The target is an RNA polymerase sigma factor, possibly just one domain of it.

Target sequence: MADVLESGERERFERLVMPHQDAAFNFARWLLRSRADAEDVTQEAMVRAYRFFRGFRGGDARAWLLQIVRNACYTWLEKNRAVDLTTEFDESIHQQHSGNSPEAAAVAANERDHLMRALESLPPRSREVLVLRELEGCSYKEIAAIASVPIGTVMSTLARARERLQQVLSRSTGRAAAGTPVRRDGGAL

Starting binder, a 67-residue minibinder: SPFGPQFTPEEVRELERQFDEALAQFNAAVLEARRRSAASEDPTEAKEEIDRLQGEHIRLVMLILLN

Here is the predicted structure of the unmutated complex.
């Protein structure tokens, strides 16, 4: 079963598709929010990619793989979405943060948590497009193919998402920069 | 797991430092775009820099949280 591909085809799969395994995981991780689920879904997607590789006619192997990953992720979400999306909004992503140095991690986690919550407040399609664009460096054309939407939809979705995130980052920085304006209020009352 | 963390603790600390630096640069770019607009100058380059730095912030946070 796992040896469906001939030696030359297996070597081609290893050269063209395997280098994108981390991108596949990163995409699944951000869609599913659970590392364990992302690992499982990514492994399933890689098996599907291997099995269907004869149907890959060339071109953008990363976009081809990420389409398979996207489909696997949304199948998983369809089976599990209502419970996980409404009840798991906290720091459970770092469940293994039972380490021995909590202080420095707490400061960094606060900064990351602020942006993380902003990313999670986006519509699912906006978050998906941002991950593909900003984390994986996909072109607008690649994103349109991966998500099966018109390129104009990709562009408008990114613009709206970036605007919302810019406002969050500006408020966070403005809050830090303007957080304690000194006022004379009658001599240290 | 074939998908384990890709960064050493030192590399994670470097990503965190880069995030802080990129955030400072983003704020400076926002102020520069505002200055250009107030002076009736073309803000296009400053706005492009804002977009680039915003993308860098998002990428860095996503990388840090993957580990």
């Amino acid at each position: 079963m796992a040896d469906v591909l001939e030696s030359g085809e297996r070597e081609r799969f290893e050269r063209l598709v395997m280098p994108h395994q981390d991108a596949a995981f990163n995409f699944a991780r951000w869609l599913l929010r659970s590392r364990a689920d992302a690992e499982d879904v990514t492994q399933e997607a890689m098996v599907r990619a291997y099995r269907f590789f004869r149907g890959f006619r060339g071109g953008d192997a990363r976009a081809w793989l990420l389409q398979i990953v996207r489909n696997a992720c949304y199948t998983w979400l369809e089976k599990n979405r209502a419970v996980d999306l409404t009840t798991e909004f906290d720091e459970s992503i770092h469940q293994q943060h039972s380490g021995n140095s909590p202080e420095a991690a707490a400061v960094a986690a606060n900064e990351r948590d602020h942006l993380m919550r902003a990313l999670e407040s986006l519509p699912p399609r906006s978050r998906e497009v941002l991950v593909l664009r900003e984390l994986e460096g996909c072109s607008y054309k690649e994103i349109a193919a991966i998500a099966s939407v018109p390129i104009g939809t990709v562009m408008s979705t990114l613009a709206r998402a970036r605007e919302r995130l810019q406002q969050v980052l500006s408020r966070s920085t403005g809050r830090a920069a303007a957080g304690t304006p000194v006022r004379r209020d009658g001599g240290a009352l | 797991s074939p998908f384990g963390p890709q960064f050493t603790p030192e590399e994670v600390r470097e990503l965190e430092r880069q995030f802080d630096e990129a955030l400072a640069q983003f704020n400076a770019a926002v102020l520069e775009a505002r200055r250009r607009s107030a002076a009736s100058e073309d803000p296009t380059e400053a706005k492009e820099e804002i977009d680039r730095l915003q993308g860098e912030h998002i990428r860095l946070v996503m990388l840090i949280l993957l580990n």

Every structure and binding outcome described here comes from computational prediction, not from measurement.

What does E16N/M62L do to the starting design, the first incumbent against which candidates are compared?

Result: The pair is predicted to be tolerated, and the incumbent stays. In binder helix 1, E16's salt bridge with target R112 becomes a hydrogen bond from N16. In helix 2, M62 lies against target W30, L119, L130, V131 and L135. The shorter leucine no longer reaches L119 or L130, but binder I58 picks up L130, which may partly compensate.

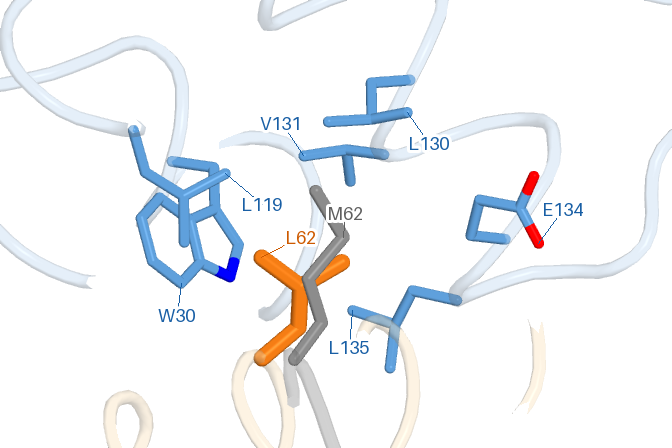
Binder change M62L beside target W30, L119, L130, V131, E134 and L135, with the old side chain gray, the new one orange and target residues blue. Dashes in these pictures mark polar contacts in a single prediction; a bond that most other predictions lack is treated as absent in the text.

How does the binder fare with D20L/G55R/H57I, spread over both helices?

Result: This candidate is predicted to improve binding and becomes the incumbent. Binder D20 has no consistent partner, whereas L20 rests against target A108. G55 only grazes target E134, while R55 lies along it and forms a salt bridge, despite the like charges of target R133 and R162 nearby. I57 keeps the histidine's contact with target L169, offering it a nonpolar surface. Any of these changes could help, and their shares cannot be separated.

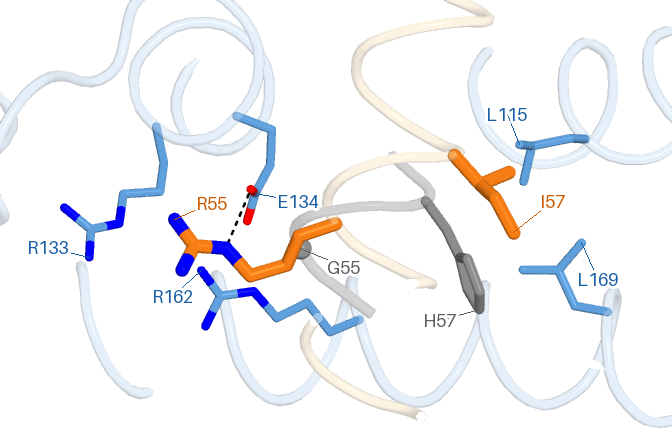
Binder changes G55R and H57I with target L115, R133, E134, R162 and L169.

What follows from L65G, near the end of binder helix 2?

Result: The change is a predicted gain and is carried forward. Binder L65 sits against target W30 and M116, while glycine merely brushes them, along with R29 and I93. Elsewhere, binder E16 adds close contact with target R112. The contacts do not readily explain the gain. Removing the side chain may relieve crowding, or glycine may give the helix end useful freedom.

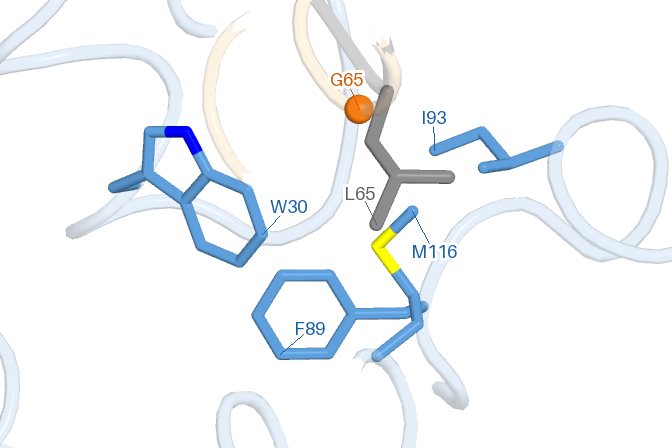
Binder change L65G with target W30, F89, I93 and M116.

What is the effect of F26Q/L66W, with one change in each helix?

Result: Together they are predicted to impair binding, so neither is kept. Binder F26 gives up its nonpolar contact with target L169, and Q26 hydrogen-bonds to target Q166 instead. W66 retains leucine's contacts with target N26 and R29 and adds W30, but loses the backbone hydrogen bond to target R35. Either the missing ring at 26 or the bulk at 66 could be responsible.

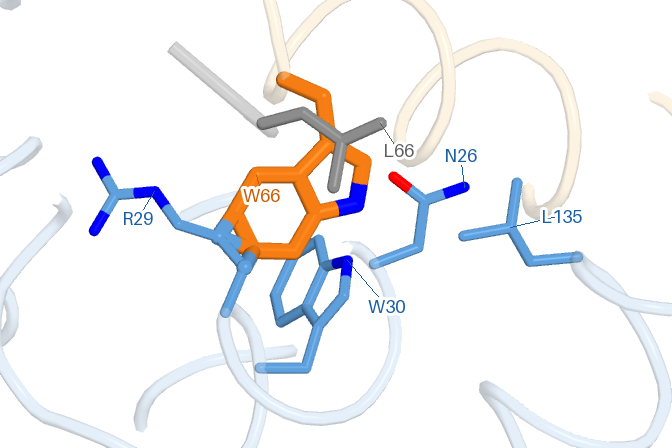
Binder change L66W with target N26, R29, W30 and L135.

How does L63M, in binder helix 2, compare with the incumbent?

Result: No clear difference in binding is predicted, and leucine stays. Binder L63 leans on target L135, which the more flexible methionine only skims. A snug fit here therefore seems dispensable, perhaps because binder M62 also covers L135.

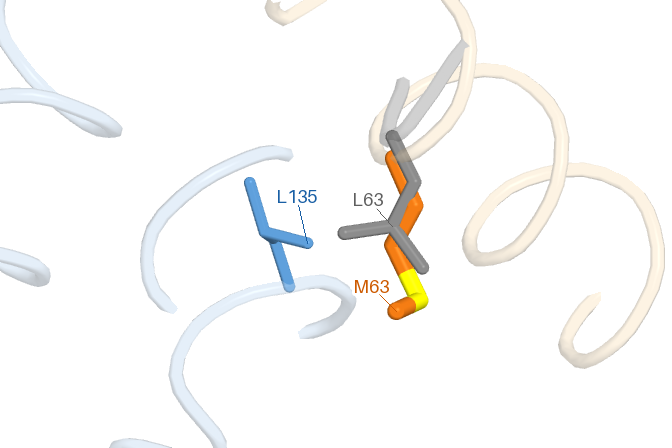
Binder change L63M beside target L135.

What happens with F19L in binder helix 1?

Result: Leucine is predicted to be tolerated, without displacing the incumbent. The ring of binder F19 spans target A108, E111 and R112, while the smaller L19 holds only R112. Long charged side chains have nonpolar stems that a hydrophobic neighbor can rest on, and covering that of R112 may be enough.

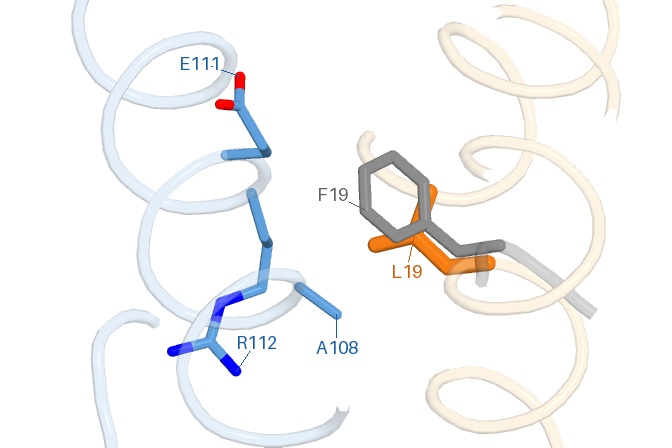
Binder change F19L with target A108, E111 and R112.

What about F3M, in the binder's N-terminal loop?

Result: Predicted binding is about level, and the incumbent stands. Binder F3 nestles among target Q21, F25, T42 and Q43, with a backbone hydrogen bond to R35. M3 instead lies against target E39 and bonds to it through the backbone. Binder G4 takes over the bond to R35, and binder Q6 meets target F25. The loop appears able to settle into another arrangement that makes up for the lost ring.

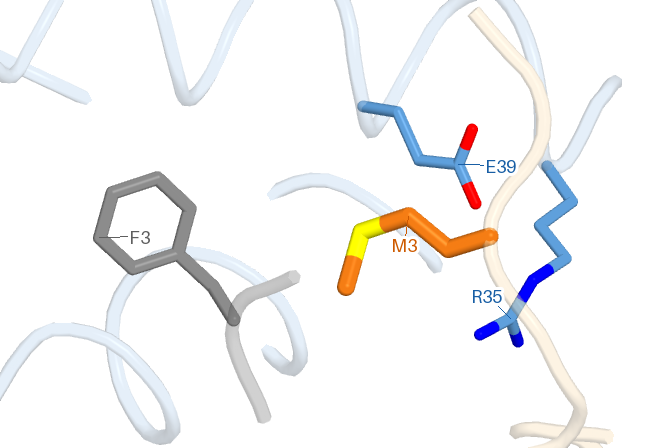
Binder change F3M with target R35 and E39, the old binder laid onto the new pose.

Where does G4R/Q6Y/L20W leave the design?

Result: The combination is predicted to be neutral and is not adopted. In the binder loop, R4 keeps glycine's backbone hydrogen bond to target D22, lies against that residue and adds a backbone bond to target R35. Y6 contacts and hydrogen-bonds to R35, which Q6 hardly reaches. In helix 1, W20 extends leucine's coverage from target A108 to A104. More contact does not necessarily bring a predicted gain.

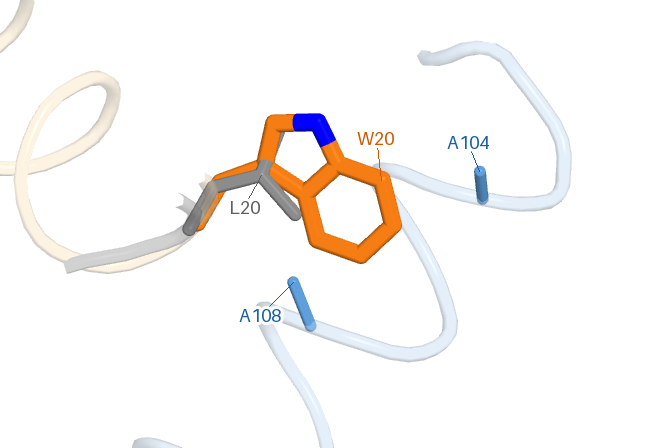
Binder change L20W with target A104 and A108.

What comes of F3N/L66D, at opposite ends of the binder chain?

Result: This pair is predicted to be severely damaging and is discarded. Binder N3 has no lasting contact with the target, forfeiting everything F3 provides. D66 still touches target N26 and gains a salt bridge with R29 and a hydrogen bond to W30, but loses leucine's backbone bond to R35. Binder M62 also loses its backbone bond to target W30. A detached loop residue and the cost of stripping water from aspartate are both plausible causes, and neither is tested alone.

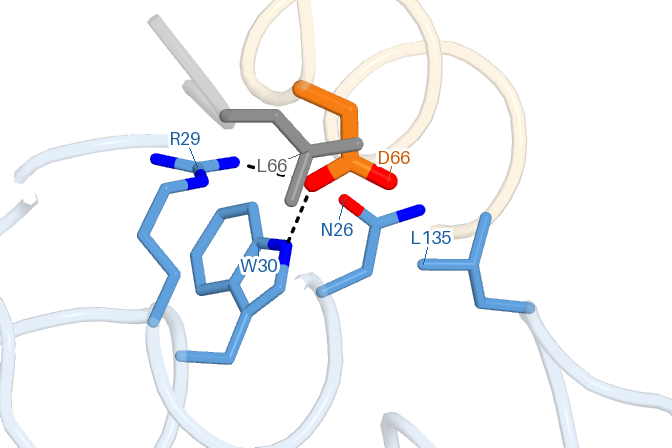
Binder change L66D with target N26, R29, W30 and L135.

How does the interface respond to P5Y/L31F/L66R?

Result: These changes are predicted to be tolerated, leaving the incumbent in place. Binder position 5 makes only glancing contact with either residue, and position 31 has no regular partner. R66 lies against target F25 and R29, hydrogen-bonds to N26 and preserves the backbone bond to R35, despite their like charges. Binder F3 loses F25 and its own bond to R35, while binder G4 and N67 gain backbone bonds to R35. Position 66 can thus accept a charge in this setting, possibly because arginine's long stem stands in for leucine.

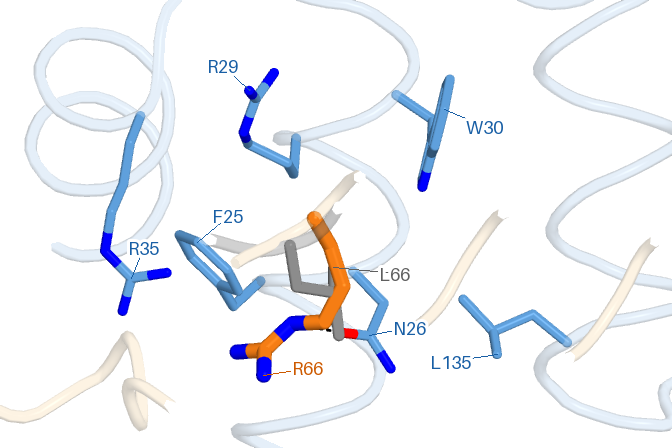
Binder change L66R with target F25, N26, R29, W30, R35 and L135.

What does L23N/Q54V do to the two helices?

Result: The pair is predicted to be advantageous, making this candidate the new incumbent. Binder L23 rests on target E111, while N23 only brushes E111 and L169. V54 keeps glutamine's contact with target Q166 but drops its hydrogen bond to the backbone of target R162. Meanwhile, binder F26 gains target Q166 and S170, and binder R55 settles against R162. The benefit may come from these neighbors fitting more closely, though it cannot be assigned to either change.

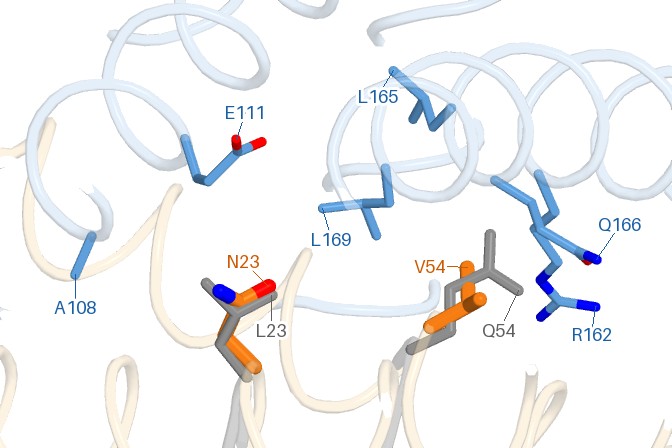
Binder changes Q54V and L23N with target A108, E111, R162, L165, Q166 and L169.

What is the outcome of P2H, near the binder's N-terminus?

Result: Neither a gain nor a loss is predicted, and proline is retained. Binder P2 has no stable partner on the target, and histidine only grazes target E39. The position seems too peripheral for this change to matter.

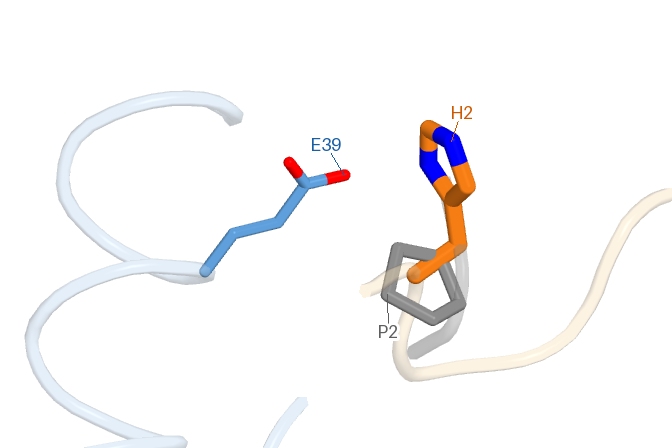
Binder change P2H beside target E39.

How does I58M play out in the middle of binder helix 2?

Result: Methionine is predicted to impair binding, so isoleucine remains. Binder I58 fits against target L130, E134 and L165. M58 keeps these and also reaches target L119 and R162, so lost contact does not explain the outcome. The compact, branched isoleucine may suit the space better than a longer chain that must give up flexibility to bind.

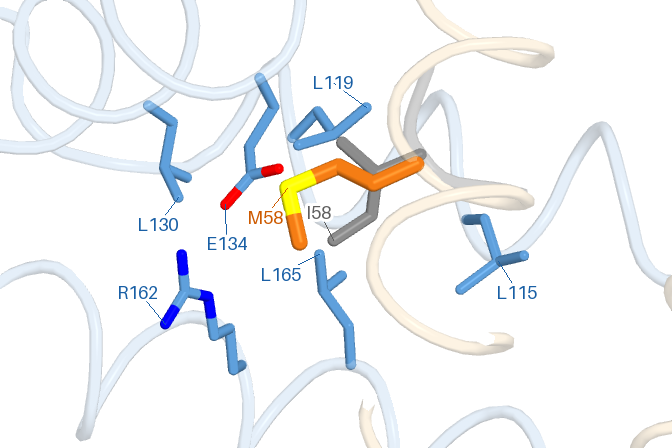
Binder change I58M with target L115, L119, L130, E134, R162 and L165.

What does G4E/I57M bring?

Result: Binding is predicted to be essentially unchanged, and the incumbent holds. In the binder loop, E4 loses glycine's backbone hydrogen bond to target D22 and only skims target R35. In helix 2, M57 lies against target L169 just as isoleucine does. Position 57 seems less particular about shape than its neighbor 58.

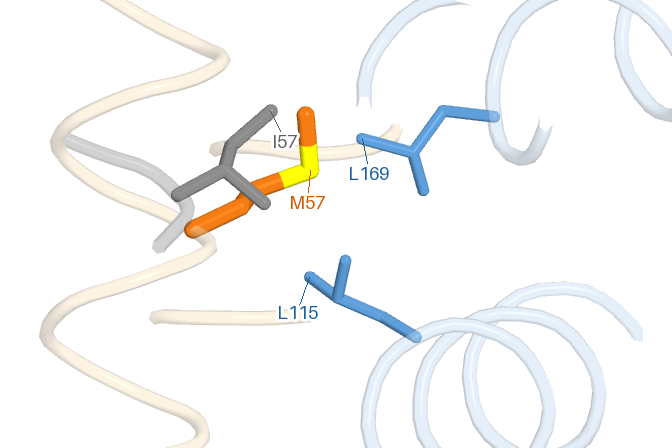
Binder change I57M with target L115 and L169.

What happens under P5D/I64A/N67F?

Result: The combination is a predicted loss and is set aside. Binder I64, in helix 2, lies against target R112, and the small alanine gives that up for faint contact with target I93 and M116. In the binder's terminal loops, D5 and F67 touch the target only lightly, like the residues they replace. Binder F3 also loses its backbone bond to target R35. Uncovering R112 or disturbing the loop could account for the result, but no change is isolated.

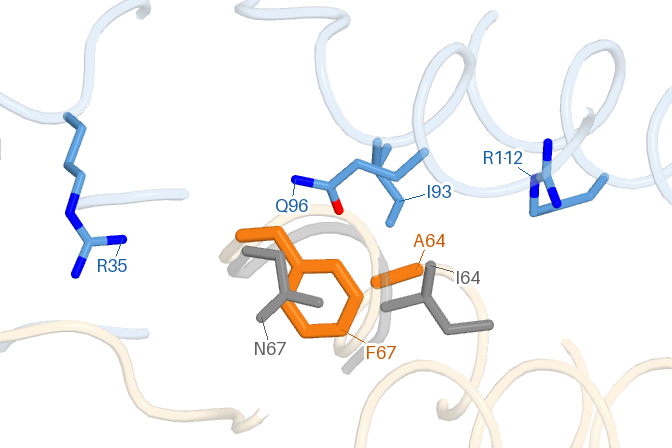
Binder changes N67F and I64A with target R35, I93, Q96 and R112.

The best design overall carries D20L/L23N/Q54V/G55R/H57I/L65G. It is predicted to bind far better than the starting design, and its interface is modelled with confidence.

Final sequence: SPFGPQFTPEEVRELERQFLEANAQFNAAVLEARRRSAASEDPTEAKEEIDRLVREIIRLVMLIGLN

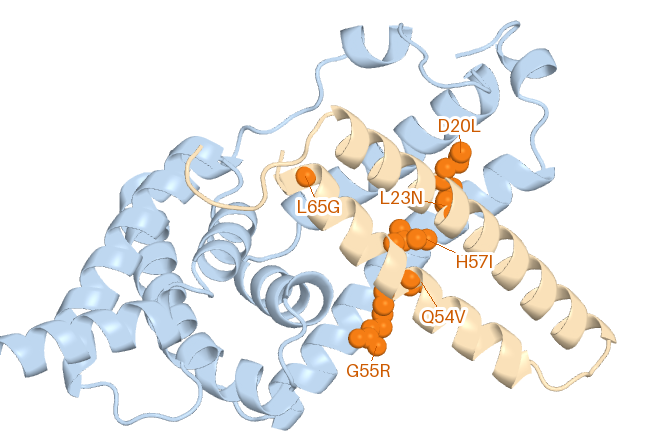
The whole final complex, with the target pale blue, the binder pale orange and side chains that differ from the start shown as orange spheres.

The predictions favor a binder whose helix 2 presents a nonpolar face to the target's helices. Binder I58, V61 and M62 together cover target W30, L115, M116, L119, L130, V131, L135 and L165. Isoleucine is preferred over methionine at 58, while 57 and 63 accept methionine and 62 appears to accept leucine. At 65, glycine is favored over leucine. Beside this face, the favored design pairs binder R55 with target E134 and sets V54 against target Q166, although both arrive with other changes.

On helix 1, the favored arrangement places binder F26 against target Q166, L169 and S170, with N27 and V30 at target T173. Binder F19 and L20 cover target A108, position 23 holds asparagine, and E16 forms a salt bridge with target R112. Near target F25, N26 and R35, the predictions support phenylalanine or methionine at binder position 3 and leucine or arginine at 66, with backbone hydrogen bonds to R35.

The predictions argue against I58M and the combinations F26Q/L66W and P5D/I64A/N67F, and most strongly against placing short polar residues at both 3 and 66. Enlarging peripheral side chains brings no predicted benefit here, and a good fit appears to matter more than added contact.